The target is the SUI1 domain-containing protein from Pentapetalae.

Target sequence: MVDIDSQIPTSYDPFADIKDSLAPGDKGYVHLRVQQRNGKKCLTTVQGLKEDFGYQKILKDLKKEFCCNGNVVNDKVLGKVIQLQGDHRKNVMIFLVKSKIVDKDRIKIHGF

Starting minibinder: QSVKARARRLLRRSARLIRKYRRAGEDDEDDYHNLVFNHDPLEDYLDAGEEYYMENQISSIKEFIEKLEQ

Folding the sequences together gives this model.
């Protein structure tokens, strides 16, 4: 489904990334992606945090840190996903590591 | 009922709430900002016909609208 992924050029397969996050041996990875809204606007998605984490607290801290809007959605395939307005992938990684929410080795940044 | 029809109905309900906050001068409230962030991505995905992403936003905006309409 390449039409919904404006980061395309190319050999990128969004379902390959999803398969990795669902594999039994890949548990505990947090995935940072850009999801396009239209040609000019995008969302950063944070997927793979444990279900029992305080998602609303993490969301609140991210919104404050990056001065952006955000939400938590329940994706049919991926479970709970944090959405942030704009591309904050690198900055979210830094925040999660600095706050000791996720180890750097357990974060995958997609779309670069 | 189709995903697009559900999205349009929810967008009408959220637009009403957004206007209510604006008329009351409450457009600096957290609830207003959250309402707009639920509304705008759903509208974008409806316009693009992206039904998978519409479903994600529909679930979120519906719960939020029901909370605010109580």
């Amino acid at each position: 489904m390449v039409d919904i992924d404006s980061q395309i050029p190319t050999s990128y397969d969004p379902f390959a990334d999803i398969k990795d996050s669902l594999a039994p041996g890949d548990k505990g990875y947090v995935h940072l992606r850009v999801q396009q809204r239209n040609g000019k606007k995008c969302l950063t998605t944070v997927q793979g945090l444990k279900e029992d984490f305080g998602y609303q607290k993490i969301l609140k801290d991210l919104k404050k840190e990056f001065c952006c809007n955000g939400n938590v959605v329940n994706d049919k395939v991926l479970g709970k996903v944090i959405q942030l307005q704009g591309d904050h992938r690198k900055n979210v990684m830094i925040f999660l590591v600095k706050s000791k929410i996720v180890d750097k080795d357990r974060i995958k940044i997609h779309g670069f | 009922q189709s995903v697009k029809a559900r999205a349009r109905r929810l967008l009408r309900r959220s637009a009403r709430l957004i206007r209510k906050y604006r008329r009351a001068g409450e457009d600096d409230e957290d609830d207003y900002h959250n309402l707009v962030f639920n509304h705008d991505p759903l509208e974008d995905y409806l316009d693009a016909g992206e039904e998978y992403y519409m479903e994600n936003q529909i679930s979120s905006i519906k719960e939020f609208i029901e909370k605010l309409e109580q």

All structures and binding effects here are computed predictions, not experimental measurements.

Step 1 tries N34E+S60T. In the starting binder, Asn34 hydrogen-bonds to target Lys63, and Ser60 to target Asn71. The variant is expected to be a much weaker binder, so the start remains the current lead. It cannot be placed reliably on the target, leaving no contacts to explain the loss.

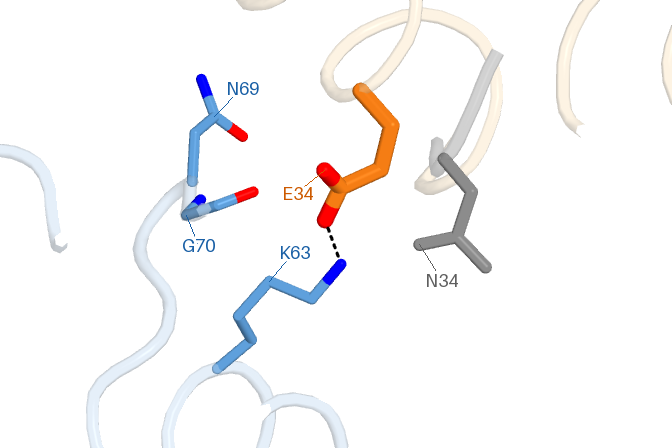
N34E near target Lys63, Asn69 and Gly70, with the old side chain gray, the new one orange and target residues blue. The close-ups each come from a single predicted structure, whose polar contacts are dashed; the text goes by what most predictions agree on, which may be fewer bonds.

Step 2 makes N34E+P41V in helix 2, where Asn34 bonds to target Lys63 and Pro41 rests against target Arg37. This design is expected to be a stronger binder and becomes the current lead. Glu34 forms a salt bridge with target Lys63, and Val41 meets target Leu43, although a few neighboring contacts disappear. Charge pairing, hydrophobic contact and removing a proline from a helix may all contribute.

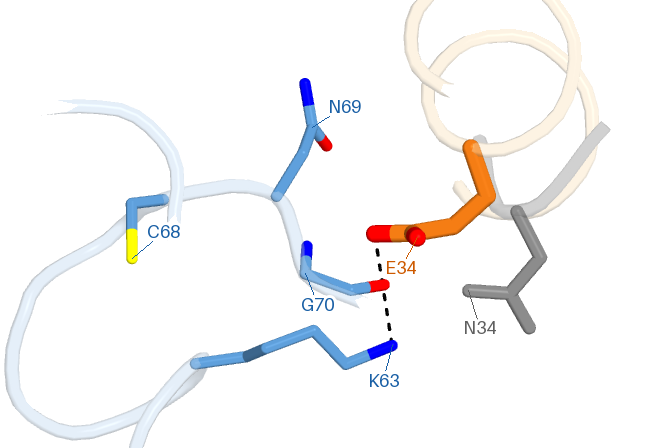
N34E beside target Lys63, Cys68, Asn69 and Gly70.

Step 3 is F37L+D40E. Phe37 lies across target Leu43, Asn69, Gly70 and Gln85, while Asp40 only grazes target Arg37. A much weaker binder is expected, with no dependable binding position. Leucine may be too small to replace the broad ring, though the swaps are not tested separately.

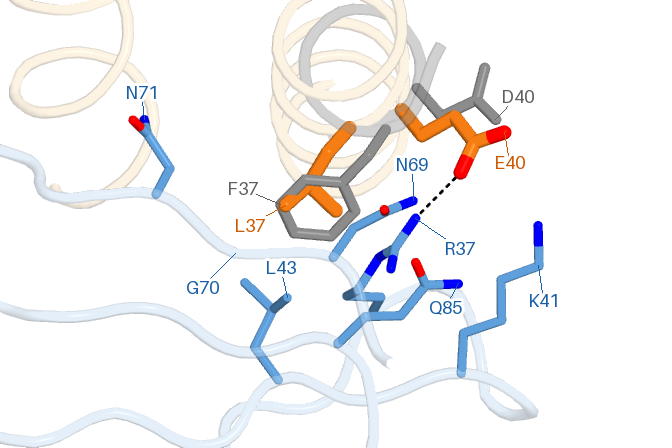
F37L+D40E with target residues including Arg37, Leu43, Asn69 and Gln85.

In step 4, V41W+N56Y replaces the valine touching target Leu43 and the helix 3 asparagine that hydrogen-bonds to target Asp75. The result is expected to be a far weaker binder. No clear arrangement emerges, and either bulky ring could be crowding the interface.

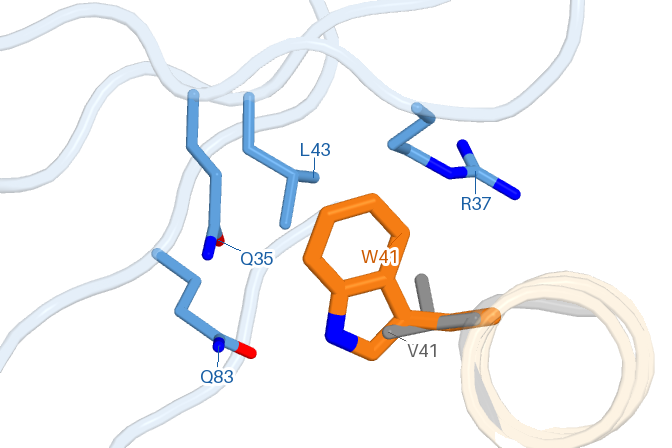
V41W overlaid on the earlier pose, near target Gln35, Arg37, Leu43 and Gln83.

Step 5, Y52N+N56Y, changes two residues that both touch and hydrogen-bond to target Asp75. This variant is also expected to be a much weaker binder, and its placement is uncertain. Tyrosine and asparagine differ in reach, so exchanging them probably disrupts their shared hold on the aspartate.

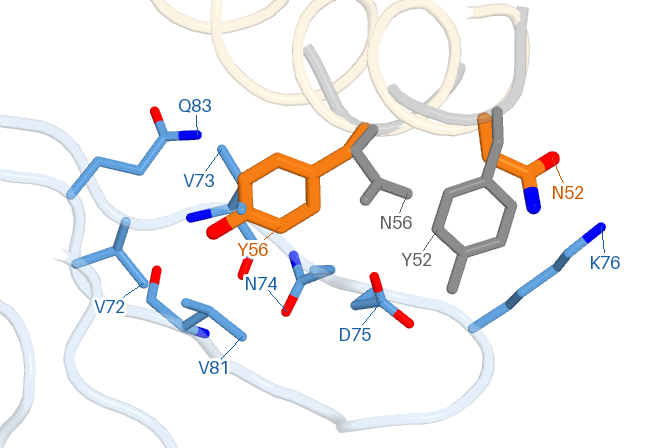
Y52N+N56Y overlaid on the earlier pose, around target Asn74, Asp75 and Lys76.

Step 6 introduces H33G+Y53P. His33 brushes target Asn69, and Tyr53 leans on target Phe15 and Gln35. The pair is expected to give a weaker binder. Gly33 keeps the faint contact and Ser60 gains a bond to the backbone of target Val72, but Pro53 has no lasting partner. Lost aromatic packing is a plausible cause, and both new residues tend to destabilize helices.

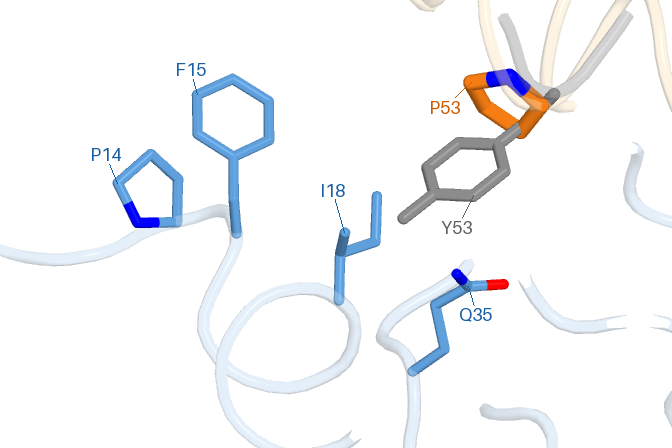
Y53P near target Pro14, Phe15, Ile18 and Gln35.

Step 7 combines H33M+E34K+Y52A+Y53R. On the target, His33 skims Asn69, Glu34 pairs with Lys63, Tyr52 bonds to Asp75, and Tyr53 contacts Phe15 and Gln35. The expectation is a far weaker binder, without a reliable pose. Lys34 may repel target Lys63, and removing both tyrosines probably costs packing.

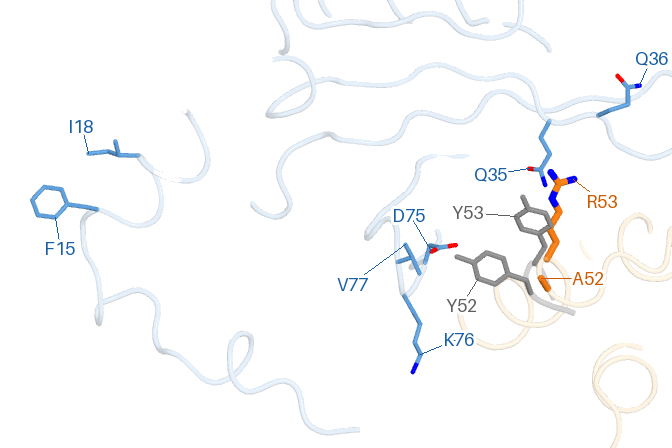
Y52A+Y53R with target residues including Phe15, Gln35 and Asp75.

Step 8 tests H33Y+F37Y+Y52W+Q57V. His33 lies near target Asn69 and Phe37 covers the patch around target Leu43, while Tyr52 and Gln57 hydrogen-bond to target Asp75 and Gln83, respectively. The design is expected to be a much weaker binder. It finds no convincing fit, perhaps because the larger rings clash or because hydrogen bonds are lost.

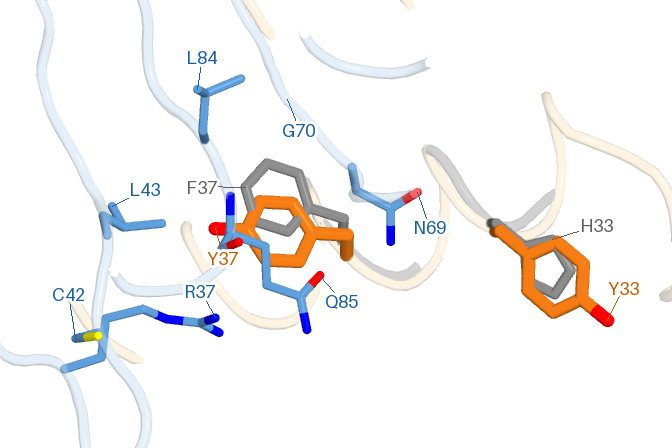
H33Y+F37Y overlaid on the earlier pose, near target Leu43, Asn69, Gly70 and Gln85.

Step 9 makes N38H+V41E+E50Q+Y52H. Asn38 lightly touches target Asn71, Val41 meets target Leu43, and Tyr52 bonds to target Asp75; the loop residue Glu50 has no regular partner. Again a far weaker binder is expected, and the complex is poorly defined. Placing a charge against a hydrophobic leucine is one possible penalty.

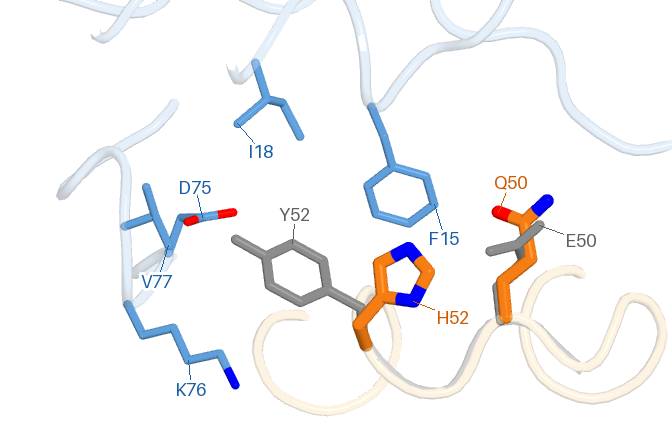
E50Q+Y52H overlaid on the earlier pose, with target Phe15, Ile18, Asp75, Lys76 and Val77.

Step 10 brings H33S+V36A+N38M+S60T. His33 grazes target Asn69, and Val36 makes no lasting contact. Asn38 brushes target Asn71, to which Ser60 hydrogen-bonds. Expected to be a stronger binder, this variant becomes the current lead with all four swaps.

Met38 now packs against target Asn71, as do Glu34 and Phe37, and Thr60 rests on target Val73. Tyr45 takes over from Gln57 in bonding to target Gln83. Since Ser33 and Ala36 add no contacts, better packing at positions 38 and 60 is a reasonable, though unproven, explanation.

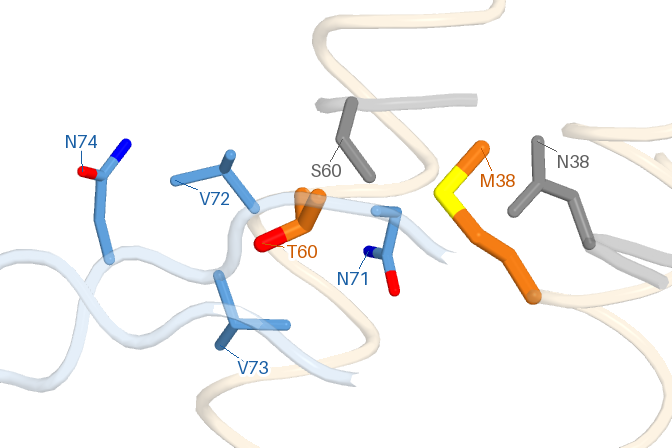
N38M+S60T beside target Asn71, Val72, Val73 and Asn74.

Step 11 applies E34N+M38N+V41I+T60A. In the current lead, Glu34 and Met38 lie against target Asn71, Val41 against target Leu43, and Thr60 against target Val73. The outcome is expected to be a weaker binder. Asn34 and Asn38 hydrogen-bond to target Lys63 and Asn71, respectively, and Ile41 keeps the leucine contact, but Ala60 scarcely reaches the target. The new polar contacts apparently do not repay the lost packing.

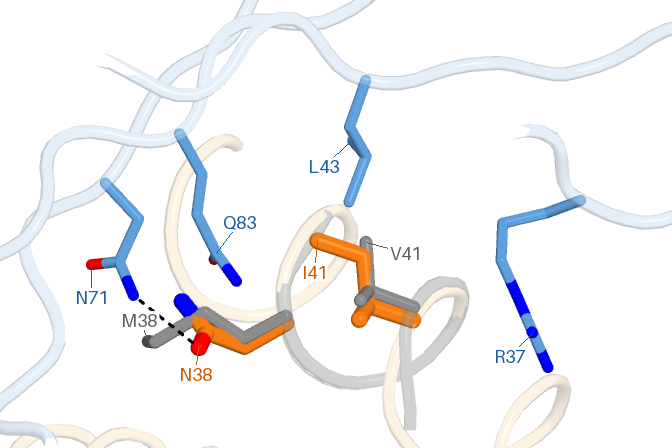
M38N+V41I near target Arg37, Leu43, Asn71 and Gln83.

Step 12, E50D+E66R, changes a loop glutamate and a helix 3 glutamate, neither in steady contact with the target. The design is expected to be a stronger binder and takes over as the current lead. The new residues also lack partners, but Tyr52 gains packing with target Val77, and Asn56 a hydrogen bond to the backbone of target Lys76. Direct contacts do not explain the gain; a shift in loop shape or overall charge might.

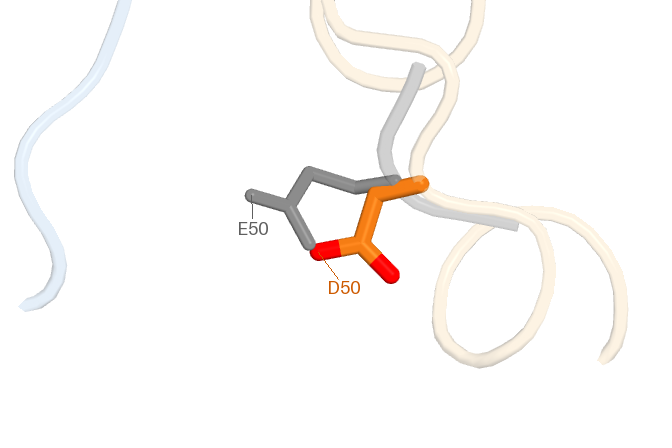
E50D, with no target residue close enough to draw.

Step 13 tries V41P+T60S. Val41 sits against target Leu43, and Thr60 now hydrogen-bonds to the backbone of target Asn74. A much weaker binder is expected, with no trustworthy placement. Both residues were present at the start, so context seems to matter. This variant shares with step 1 the pairing of Glu34 and Pro41, which may be a poor combination.

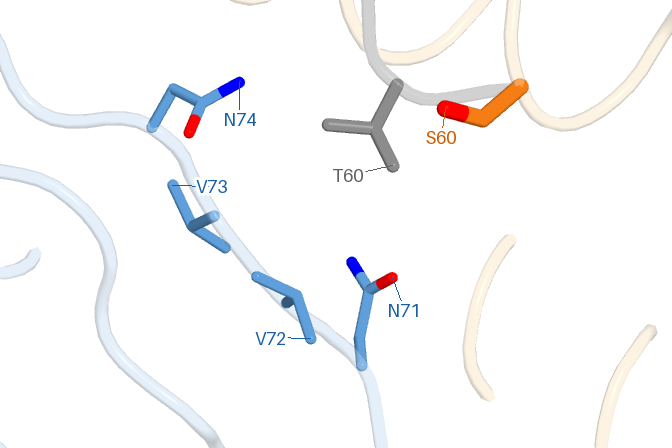
T60S beside target Asn71, Val72, Val73 and Asn74.

Step 14 is S14A+R23E+E34N+M38N. Ser14 and Arg23, in helix 1, have no stable target contacts. Glu34 pairs with target Lys63 and, like Met38, touches target Asn71. These swaps are expected to make a weaker binder. Asn34 hydrogen-bonds to target Asn69 and Gly70, Asn38 bonds to target Asn71, and Asp40 gains salt bridges to target Arg37 and Lys41. Losing the original salt bridge and nearby packing probably outweighs these additions.

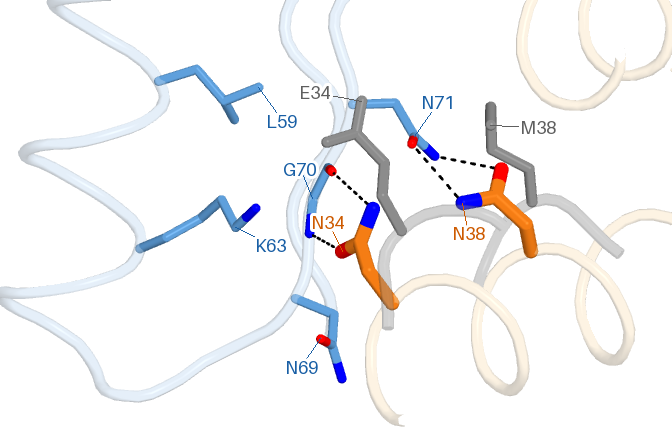
E34N+M38N near target Leu59, Lys63, Asn69, Gly70 and Asn71.

In step 15, D40I+E63D alters Asp40, which skims target Arg37, and Glu63, which hydrogen-bonds to target Asn74. The variant is expected to be a weaker binder. Ile40 only brushes target Lys41, and Asp63 loses steady contact. Aspartate may be too short to keep the bond, while isoleucine removes a negative charge near basic target residues.

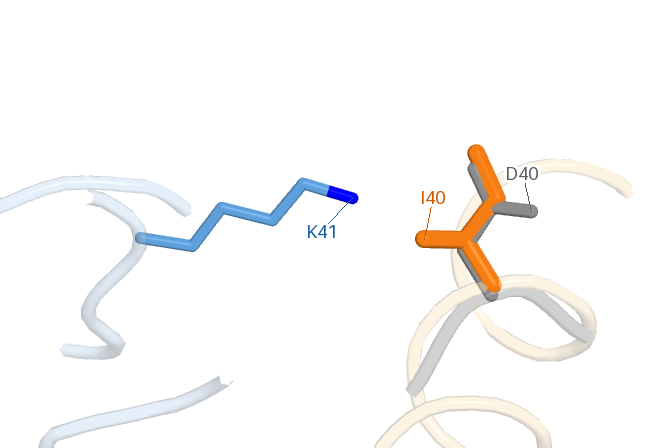
D40I beside target Lys41.

Step 16 combines S33Y+E34A+D44H+N56D. On the target, Ser33 grazes Asn69, Glu34 pairs with Lys63, Asp44 forms salt bridges with Arg37 and Lys41, and Asn56 bonds to Asp75 and Lys76. The expectation is a far weaker binder, and no reliable complex is modelled. Lost salt bridges and repulsion between binder Asp56 and target Asp75 are likely contributors.

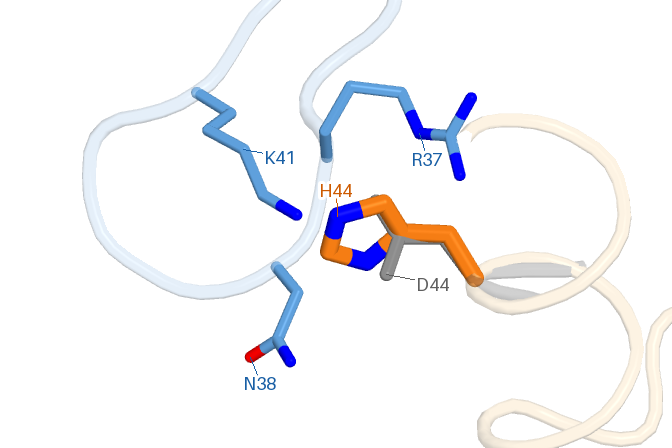
D44H overlaid on the earlier pose, near target Arg37, Asn38 and Lys41.

Step 17 makes M38N+V41I, where Met38 contacts target Asn71 and Val41 contacts target Leu43. This pair is expected to yield a weaker binder. Asn38 trades packing for a hydrogen bond, and Ile41 stays on the leucine. Among other shifts, Tyr45 loses its bond to target Gln83 and Tyr52 its contact with target Val77. Together with steps 11 and 14, this suggests that methionine suits position 38 better, although that swap is never made alone.

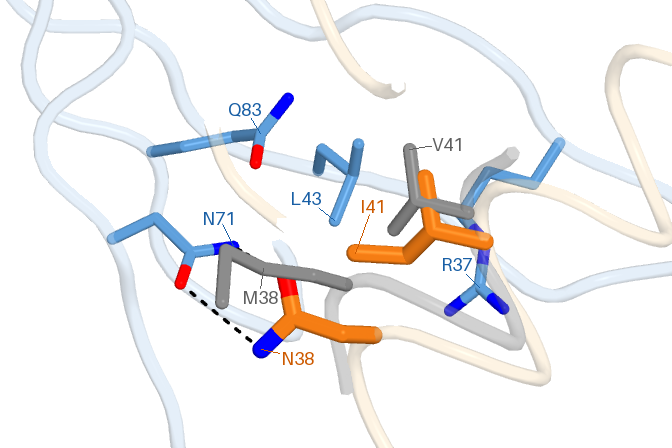
M38N+V41I with target Arg37, Leu43, Asn71 and Gln83.

Step 18 tests V41I+D44S+Y52E+Q57F. On the target, Val41 meets Leu43, Asp44 pairs with Arg37 and Lys41, Tyr52 lies along Asp75, Lys76 and Val77, and Gln57 brushes Val73 and Gln83. The variant is expected to be a much weaker binder, and its position is unresolved. Ser44 cannot form salt bridges, and Glu52 may repel target Asp75.

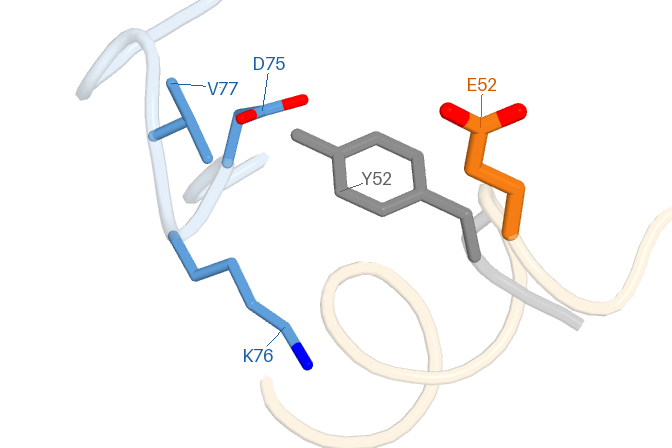
Y52E overlaid on the earlier pose, beside target Asp75, Lys76 and Val77.

The best design overall comes from step 12. It carries H33S+N34E+V36A+N38M+P41V+E50D+S60T+E66R and is expected to be a much stronger binder than the start.

Final sequence: QSVKARARRLLRRSARLIRKYRRAGEDDEDDYSELAFMHDVLEDYLDAGDEYYMENQISTIKEFIRKLEQ

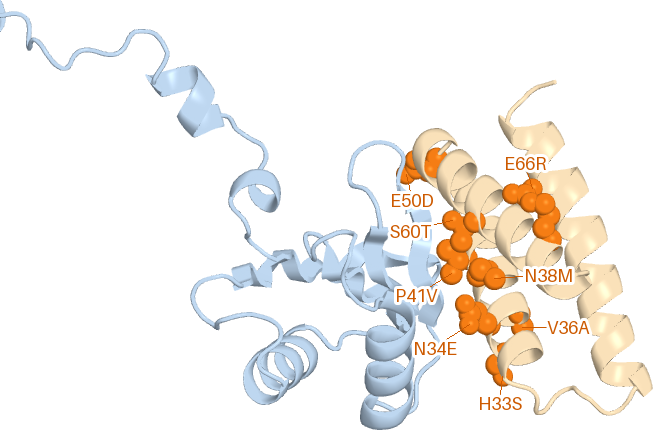
The final complex, with the target pale blue, the binder pale orange and side chains changed from the start as orange spheres.

Against this target, the predictions favor a helix 2 with a hydrophobic center and acidic flanks. Phe37, Met38 and a compact Val41 cover the surface around target Leu43 and Asn71. On either side, Glu34 pairs with target Lys63, and Asp44 with target Arg37 and Lys41, while Tyr45 hydrogen-bonds to target Gln35 and Gln83. In helix 3, they favor the neutral hydrogen-bonding residues Tyr52 and Asn56 at target Asp75, with Thr60 and the longer Glu63 reaching target Asn74.

The predictions disfavor designs with proline at binder position 41 or 53, a bulky ring at 41 or 56, a replacement for Phe37, or like charges facing target Lys63 or Asp75. Trading packing at 38 for a hydrogen bond also fares poorly. Because the swaps always come in groups, each of these preferences remains an inference.